The starting design was an antibody Fv modelled against a WYL domain-containing protein from Domibacillus enclensis, lying mostly across the target's strands. Binding outcomes and structures alike come from computation here, and none was measured.

Target sequence: MDFLLKASLEQQMPIEIMYLSERNVISRRTISVIRMDHQYIHAYCFTRKQKRTFKRGNILSAAKIKQRKGAQYA

Starting Fv: VH: EVKLQESGPSLVKPSQTLSLTCSVTGDSLSRGLWSWIRQFPGNRLEYMGFVIYDGTTYYNPSLKSRISITRDTSKNQYYLDLNSVTTEDTAVYYCANGDGRYWGQGTTVTVSS VL: DIELTQSPATLSVTPGNSVSISCRASQSVINEDGINLLFWYQQKSHESPRLLIKYNNQLASGIPSRFSGSGSGTDFTLSINSVETEDLAVYFCQQILTNINTFGGGTKLEIK

Structure prediction before any mutation:
């Protein structure tokens, strides 16, 4: 997980996270990490078109989003 | 490590377009969030807008008809264009990354006849 | 937009004394996870702002421990314990809850 968060920050790779909110709601979010520290991830959430800060400890999973060169194959 | 440097004219006439460049070193514009923030005489700060790595922009509603933020990743530069300026657009203009984690040194732009 | 009102506009202090700067938000800057999205900056004359406090209560890297943040929701305080002459600056709060961030009007700290 930590590797993908750092990769999103450094390589501009959107990632998918499963996030548990403090209201015990699990949601799937596509994000690009803006800044991070040991407690928090500040990101642009493509799903909601909004900046959002996430608790790092509440991220249940992270996954790479596979991308194709769409123009060549569309 | 990350350094931002504003450049552009220091004097712009009313009704013209203010065009500024932010040159970035130590990081790539192909990542992160890149913003313009200005500071008026009297210290008031205004967040103008941002661009993210895929070219998506968000603008302050007070400026949205006049503002454009663009980028050139090959030069590692991003730009501010502010149309139809008035004397009220006189300010120090900062480029910034990560919602104020890194700031440029700022450039003073005066709008005057 | 979330308006941030700082008070006082100006403070004068003798070195060694402590000061508090207030930032009041027009609406809560706590997100759904209970995170206070309120930052504090120091700006010395003719310099760009310098980050002091993140998320209300985290000291930014390299910032002396005499700076601290407190409060929650709509009412926040920056405290400077035992002010030093190098603390002469304008201090700003910033909310990062919304896409377009907003800043307080600033508080100028002057040294007597």
């Amino acid at each position: 997980m930590d590797f993908l968060l750092k990769a999103s920050l450094e390589q501009q790779m959107p990632i998918e996270i499963m996030y548990l909110s403090e209201r015990n709601v699990i949601s799937r979010r596509t994000i690009s990490v803006i800044r991070m520290d040991h407690q928090y991830i500040h990101a642009y959430c493509f799903t909601r078109k909004q900046k959002r800060t996430f608790k790092r400890g509440n991220i249940l999973s992270a996954a790479k989003i596979k991308q194709r060169k769409g123009a060549q194959y569309a | 490590e990350v350094k931002l440097q504003e450049s552009g004219p220091s004097l712009v006439k009313p009704s013209q377009t203010l065009s500024l460049t932010c040159s970035v070193t130590g990081d790539s514009l192909s990542r992160g969030l890149w913003s313009w923030i200005r500071q008026f005489p009297g210290n008031r700060l205004e967040y103008m807008g941002f661009v993210i790595y895929d070219g998506t922009t968000y603008y302050n509603p007070s400026l949205k008809s006049r503002i454009s933020i663009t980028r050139d990743t090959s030069k590692n530069q991003y730009y501010l264009d502010l149309n139809s300026v008035t004397t009220e657009d006189t300010a120090v203009y900062y480029c910034a990354n990560g919602d104020g984690r890194y700031w440029g040194q700022g450039t003073t732009v005066t709008v005057s006849s | 937009d979330i308006e941030l009102t700082q008070s006082p506009a100006t403070l004068s202090v003798t070195p060694g004394n402590s000061v508090s700067i207030s930032c009041r938000a027009s609406q809560s800057v706590i997100n759904e996870d209970g995170i206070n999205l309120l930052f504090w900056y120091q700006q010395k004359s003719h310099e760009s702002p310098r980050l002091l406090i993140k998320y209300n209560n985290q000291l930014a890297s390299g910032i002396p421990s005499r700076f601290s943040g407190s409060g929650s929701g709509t009412d926040f305080t920056l405290s400077i314990n035992s002010v030093e002459t190098e603390d002469l600056a304008v201090y700003f709060c910033q909310q990062i809850l919304t896409n377009i961030n907003t800043f307080g009007g600033g508080t100028k700290l002057e040294i007597k």

Binder residues carry H: or L: and are numbered sequentially along each chain; unprefixed residues belong to the target. CDR-H1 sat near E10, Q12 and I34, and CDR-H2 covered Y44 and F46. CDR-H3 and CDR-L3 converged on H42 and K51, while CDR-L1 reached from Y40 and T53 to R52 and Y19. Each candidate was built on the running best and compared with it.

The first candidate, H:I52K + H:D54W, was a much poorer predicted binder. H:I52 had rested against Y44 and F46, which suit a hydrophobic partner, and H:D54 had only grazed F46. A charge beside those rings may have been costly, but the candidate had no reliable pose to confirm it.

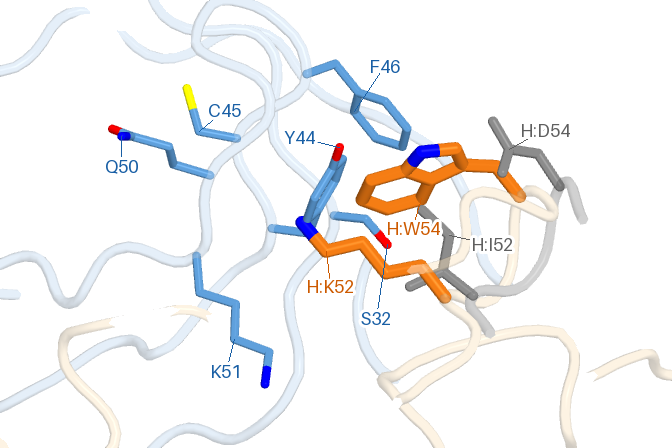
H:I52K + H:D54W overlaid on the earlier pose near Y44 and F46, with old side chains gray, new ones orange and target residues blue. These views use one predicted model apiece and draw its polar contacts as dashes; a bond that most other predictions lack is treated as absent in the text.

H:S30F + H:F50V + H:Y58F + L:N99T was predicted to be strongly deleterious. H:F50 had lain against Y44 and K51, and L:N99 had hydrogen-bonded to the backbone of K49 and K51; the other positions contributed little contact. Shorter, branched replacements might not reach as far, though the new arrangement was uncertain.

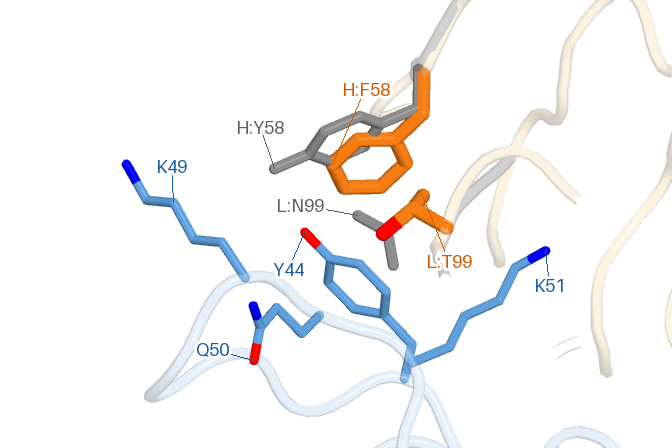
L:N99T and H:Y58F on the earlier pose, with Y44, K49 and K51.

H:F50T + L:Y55K gave a far poorer predicted binder, with no dependable placement. It removed the ring beside Y44 and K51 along with the one covering Y40 and T53. Neither threonine nor lysine offers a comparable flat surface, which may explain the loss.

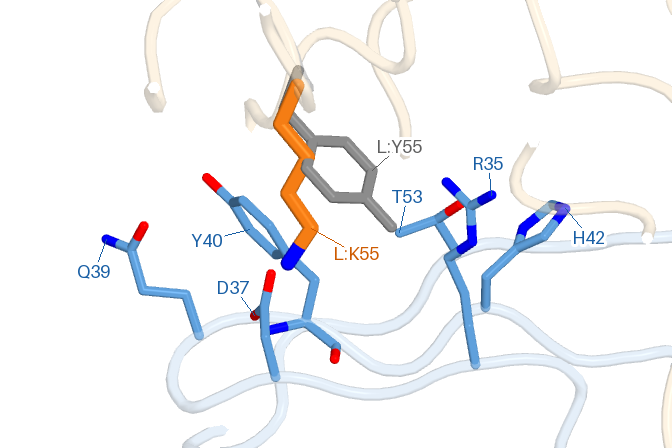
L:Y55K superimposed on the earlier pose near Y40 and T53.

With H:R31K + L:I35T, the prediction was again strongly deleterious. H:R31 had bonded to the E10 backbone and leaned on E10 and Q12, while L:I35 nestled among Y40, T53 and K55. Lysine kept the charge, but threonine offered less hydrophobic surface. Their new contacts could not be established.

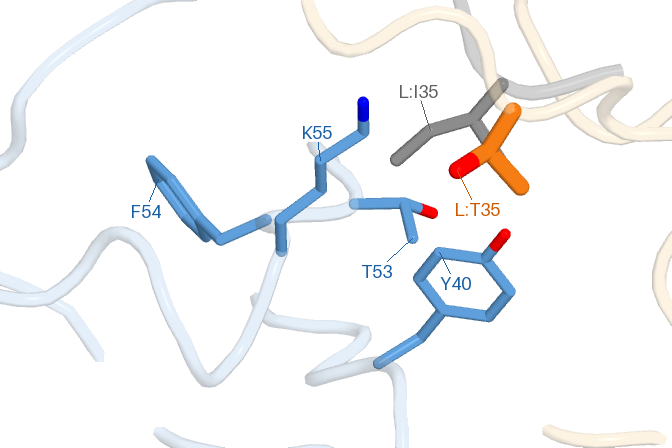
L:I35T placed on the earlier pose among Y40, T53 and K55.

H:R31Y + H:F50P was a much poorer predicted binder and could not be positioned with confidence. Besides replacing the arginine near E10, it exchanged the ring against Y44 for proline, which could also have distorted the binder's backbone.

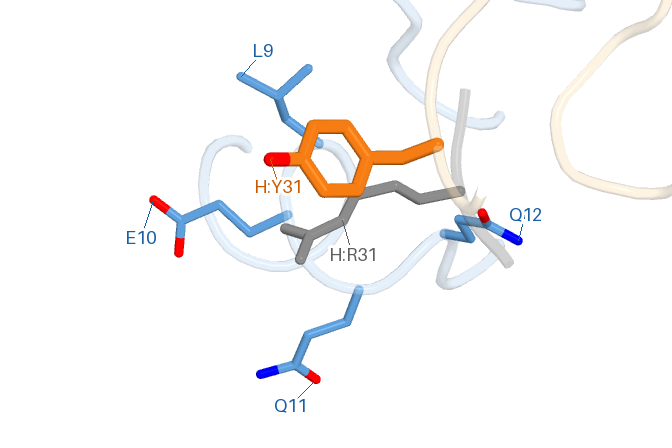
H:R31Y beside E10 and Q12.

H:R31L + L:N31T + L:I35M + L:N99D was predicted to be highly deleterious. Both asparagines had bonded to target backbone, L:N31 at T53 and L:N99 at K49 and K51. Aspartate cannot donate a hydrogen bond as an amide does, but with so many changes and no trustworthy pose, the cause stayed open.

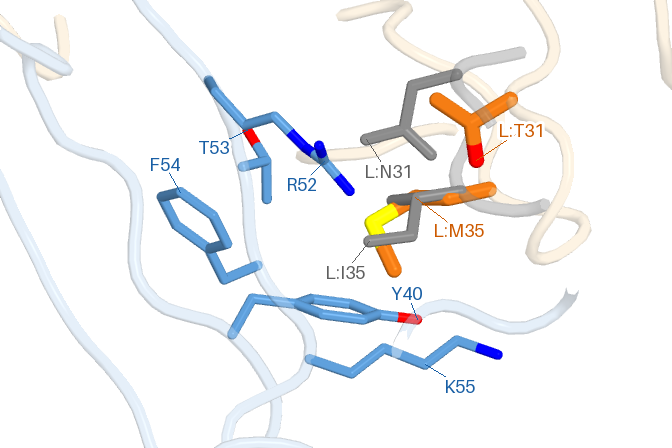
L:I35M and L:N31T overlaid on the earlier pose near Y40, T53 and K55.

H:L33K + L:D33G made a far poorer predicted binder, its placement unresolved. H:L33 had made hydrophobic contact with I34. L:D33 had formed a salt bridge with R52 and hydrogen bonds to Y19, the E22 backbone and, through its own backbone, K55. Glycine removed the carboxylate central to that network, a plausible cost.

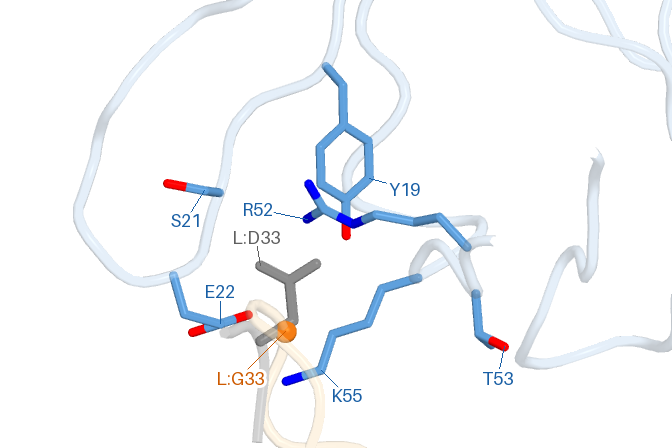
L:D33G on the earlier pose, with Y19, E22, R52 and K55.

H:S30G + H:L33I + L:I35L + L:K54S was predicted to be deleterious, though less severely. Serine could not retain the salt bridge from L:K54 to D37, and the leucine and isoleucine swaps reshaped side chains facing I34 and Y40. Any of these might have mattered, since the pose was doubtful.

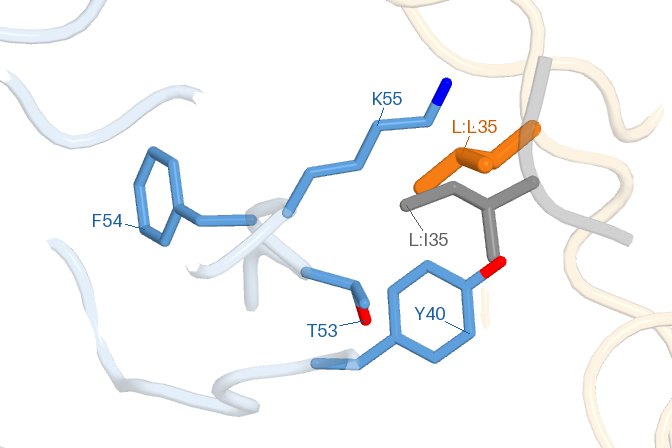
L:I35L next to Y40, T53 and K55.

H:Y58W + L:D33Y + L:Y55W + L:N99E was a much poorer predicted binder. It removed the acid paired with R52, enlarged the ring against Y40 and replaced the amide near K49. Crowding and lost polar bonds were both plausible, but no credible pose emerged.

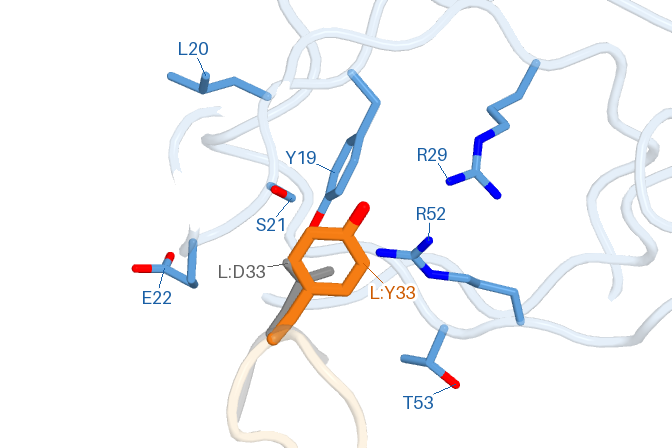
L:D33Y laid onto the earlier pose near Y19, E22 and R52.

For H:D99H + L:Y55V, the predicted effect was strongly deleterious and the geometry unsettled. H:D99 had hydrogen-bonded to H42 and paired with the charge of K51. Histidine lacks that negative charge, and valine would probably cover less of Y40 and T53 than tyrosine had.

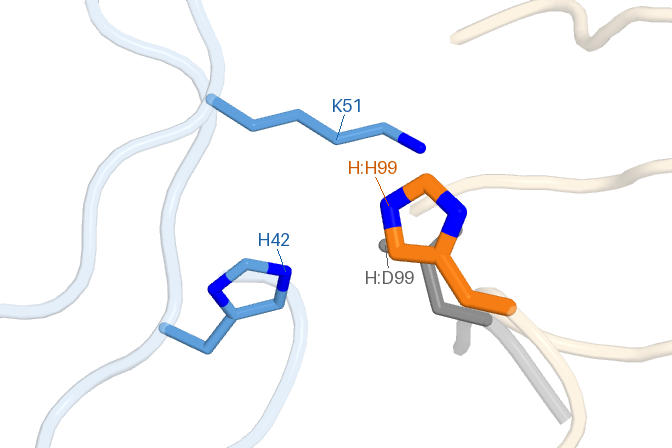
H:D99H superimposed on the earlier pose beside H42 and K51.

H:F50L + H:D99T + L:D33P + L:N101D yielded a far poorer predicted binder, without a reliable pose. It took away the acids paired with K51 and R52, plus the ring beside Y44. Those losses could have masked any effect of adding an acid at L:N101, which had only brushed K51.

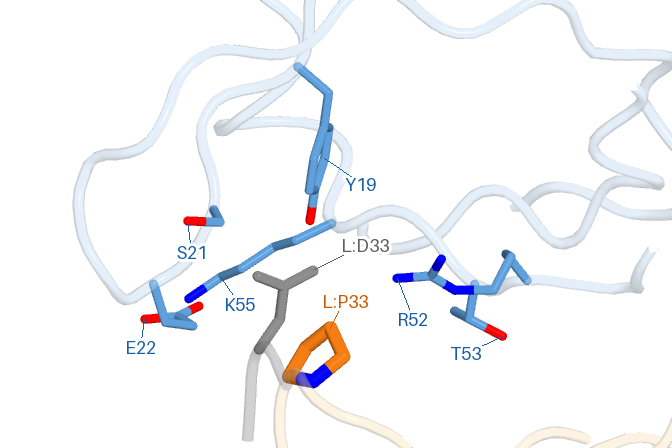
L:D33P with Y19, E22, R52 and K55.

H:R31Y + L:I35D was predicted to be heavily deleterious. Along with changing the contact at E10, it put a charge where isoleucine had fitted against Y40, T53 and K55. Partly burying a carboxylate can be expensive, although the uncertain pose left that an inference.

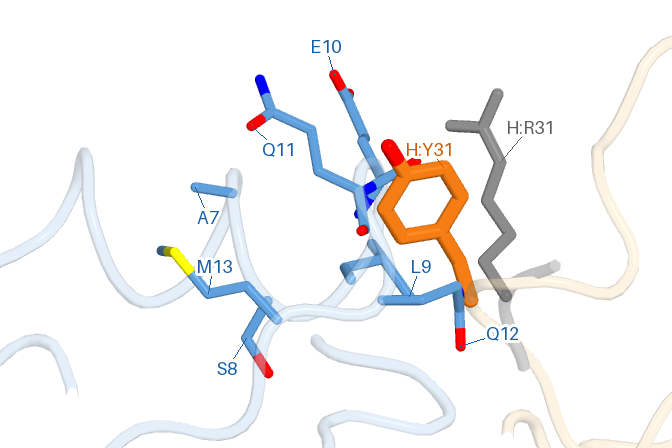
H:R31Y overlaid on the earlier pose near L9, E10 and Q12.

H:L29M + H:R31F was a much better predicted binder and became the running best. H:M29 lightly touched E10, where leucine had made no consistent contact. H:F31 only skimmed Q12, giving up arginine's bond to the E10 backbone. These contacts did not explain the gain, and neither substitution was tried alone, but the arginine was evidently not indispensable.

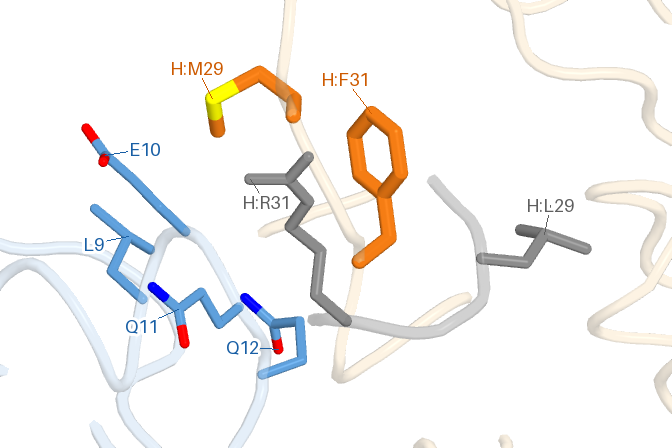
H:R31F + H:L29M alongside E10 and Q12.

H:F31R + H:G32S + H:I52L + L:N101D was predicted to be beneficial and took over as the running best, with H:M29 retained. The restored arginine lay against E10 and Q12 and made a backbone-to-backbone bond with L9. Where glycine's backbone had bonded to Q12, H:S32 bonded to the target's S32 and the V33 backbone. The unchanged H:S30 gained contact with L9 and a bond to the I34 backbone.

H:L52 still covered Y44 and F46, and L:D101 turned a glancing contact with K51 into a salt bridge. Firmer anchoring of CDR-H1 and the extra charge pair could both have helped, but their shares were not separable.

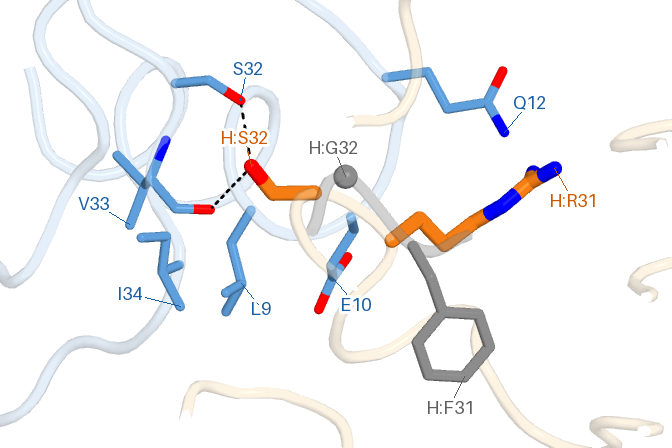
H:F31R + H:G32S with the target's L9, E10, Q12, S32 and V33.

H:L52M + H:Y53Q + H:G98D + L:N31H was a far poorer predicted binder. H:M52 kept Y44 but lost F46, and H:Q53 engaged Q12 without tyrosine's contacts to P14 and F46. H:D98 merely preserved glycine's backbone bond to R35, while L:H31 traded the T53 backbone bond for one to R52. CDR-H1 also lost its links to L9 and the I34 backbone. Uncovering F46 and loosening that loop probably contributed.

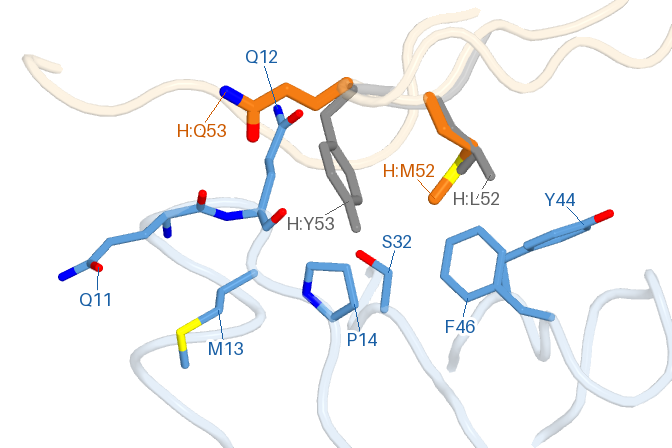
H:Y53Q + H:L52M near Q12, P14, Y44 and F46.

H:D54S + L:I35L was predicted to be strongly deleterious, so it was not kept. H:S54 lost the faint contact with F46, and L:L35 retained Y40 and K55 but lost T53. H:S30 and H:R31 let go of L9, and H:S30 lost its I34 bond. New links from H:S32 to the I34 backbone and from L:E32 to R29 apparently did not compensate. Isoleucine's branching may fit this spot better, though the serine could share the blame.

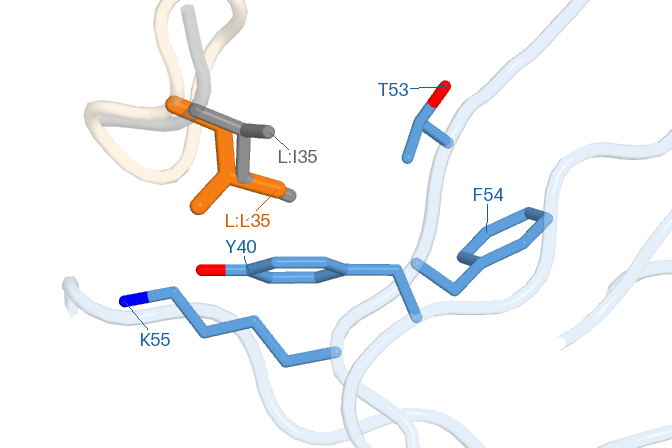
L:I35L among Y40, T53 and K55.

The best design overall was therefore the fourteenth candidate, differing from the start by H:L29M + H:G32S + H:I52L + L:N101D. It was a much better predicted binder than the start, with a confidently modelled interface.

Its sequence: VH: EVKLQESGPSLVKPSQTLSLTCSVTGDSMSRSLWSWIRQFPGNRLEYMGFVLYDGTTYYNPSLKSRISITRDTSKNQYYLDLNSVTTEDTAVYYCANGDGRYWGQGTTVTVSS VL: DIELTQSPATLSVTPGNSVSISCRASQSVINEDGINLLFWYQQKSHESPRLLIKYNNQLASGIPSRFSGSGSGTDFTLSINSVETEDLAVYFCQQILTNIDTFGGGTKLEIK

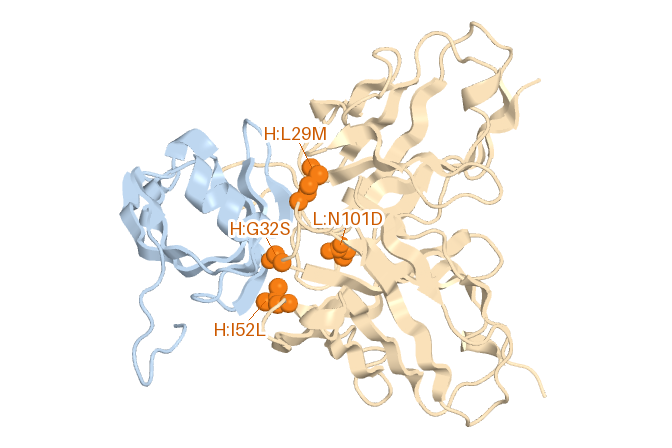
The whole final complex, with the target pale blue, the binder pale orange and side chains that differ from the start as orange spheres.

For this target, the predictions favored acids facing the basic strand: H:D99 and L:D101 at K51, and L:E32 and L:D33 at R52, with L:K54 answering D37. They favored aromatic or hydrophobic cover from H:F50, H:L52 and H:Y53 over Y44 and F46, from L:I35 and L:Y55 over Y40 and T53, and from H:L33 at I34. Exposed target backbone was met by small polar side chains, namely H:S30, H:S32, L:N31 and L:N99. H:M29 accompanied the large gain for unclear reasons, and heavy-chain position 31 accommodated either arginine or phenylalanine.

The changes to avoid were removing the acids at H:D99 or L:D33, replacing the rings at H:F50, H:Y53 or L:Y55, and altering L:I35, L:N31 or L:N99. Every candidate that did so was a poorer predicted binder, although substitutions always came in groups, so the case against any single one remained an inference.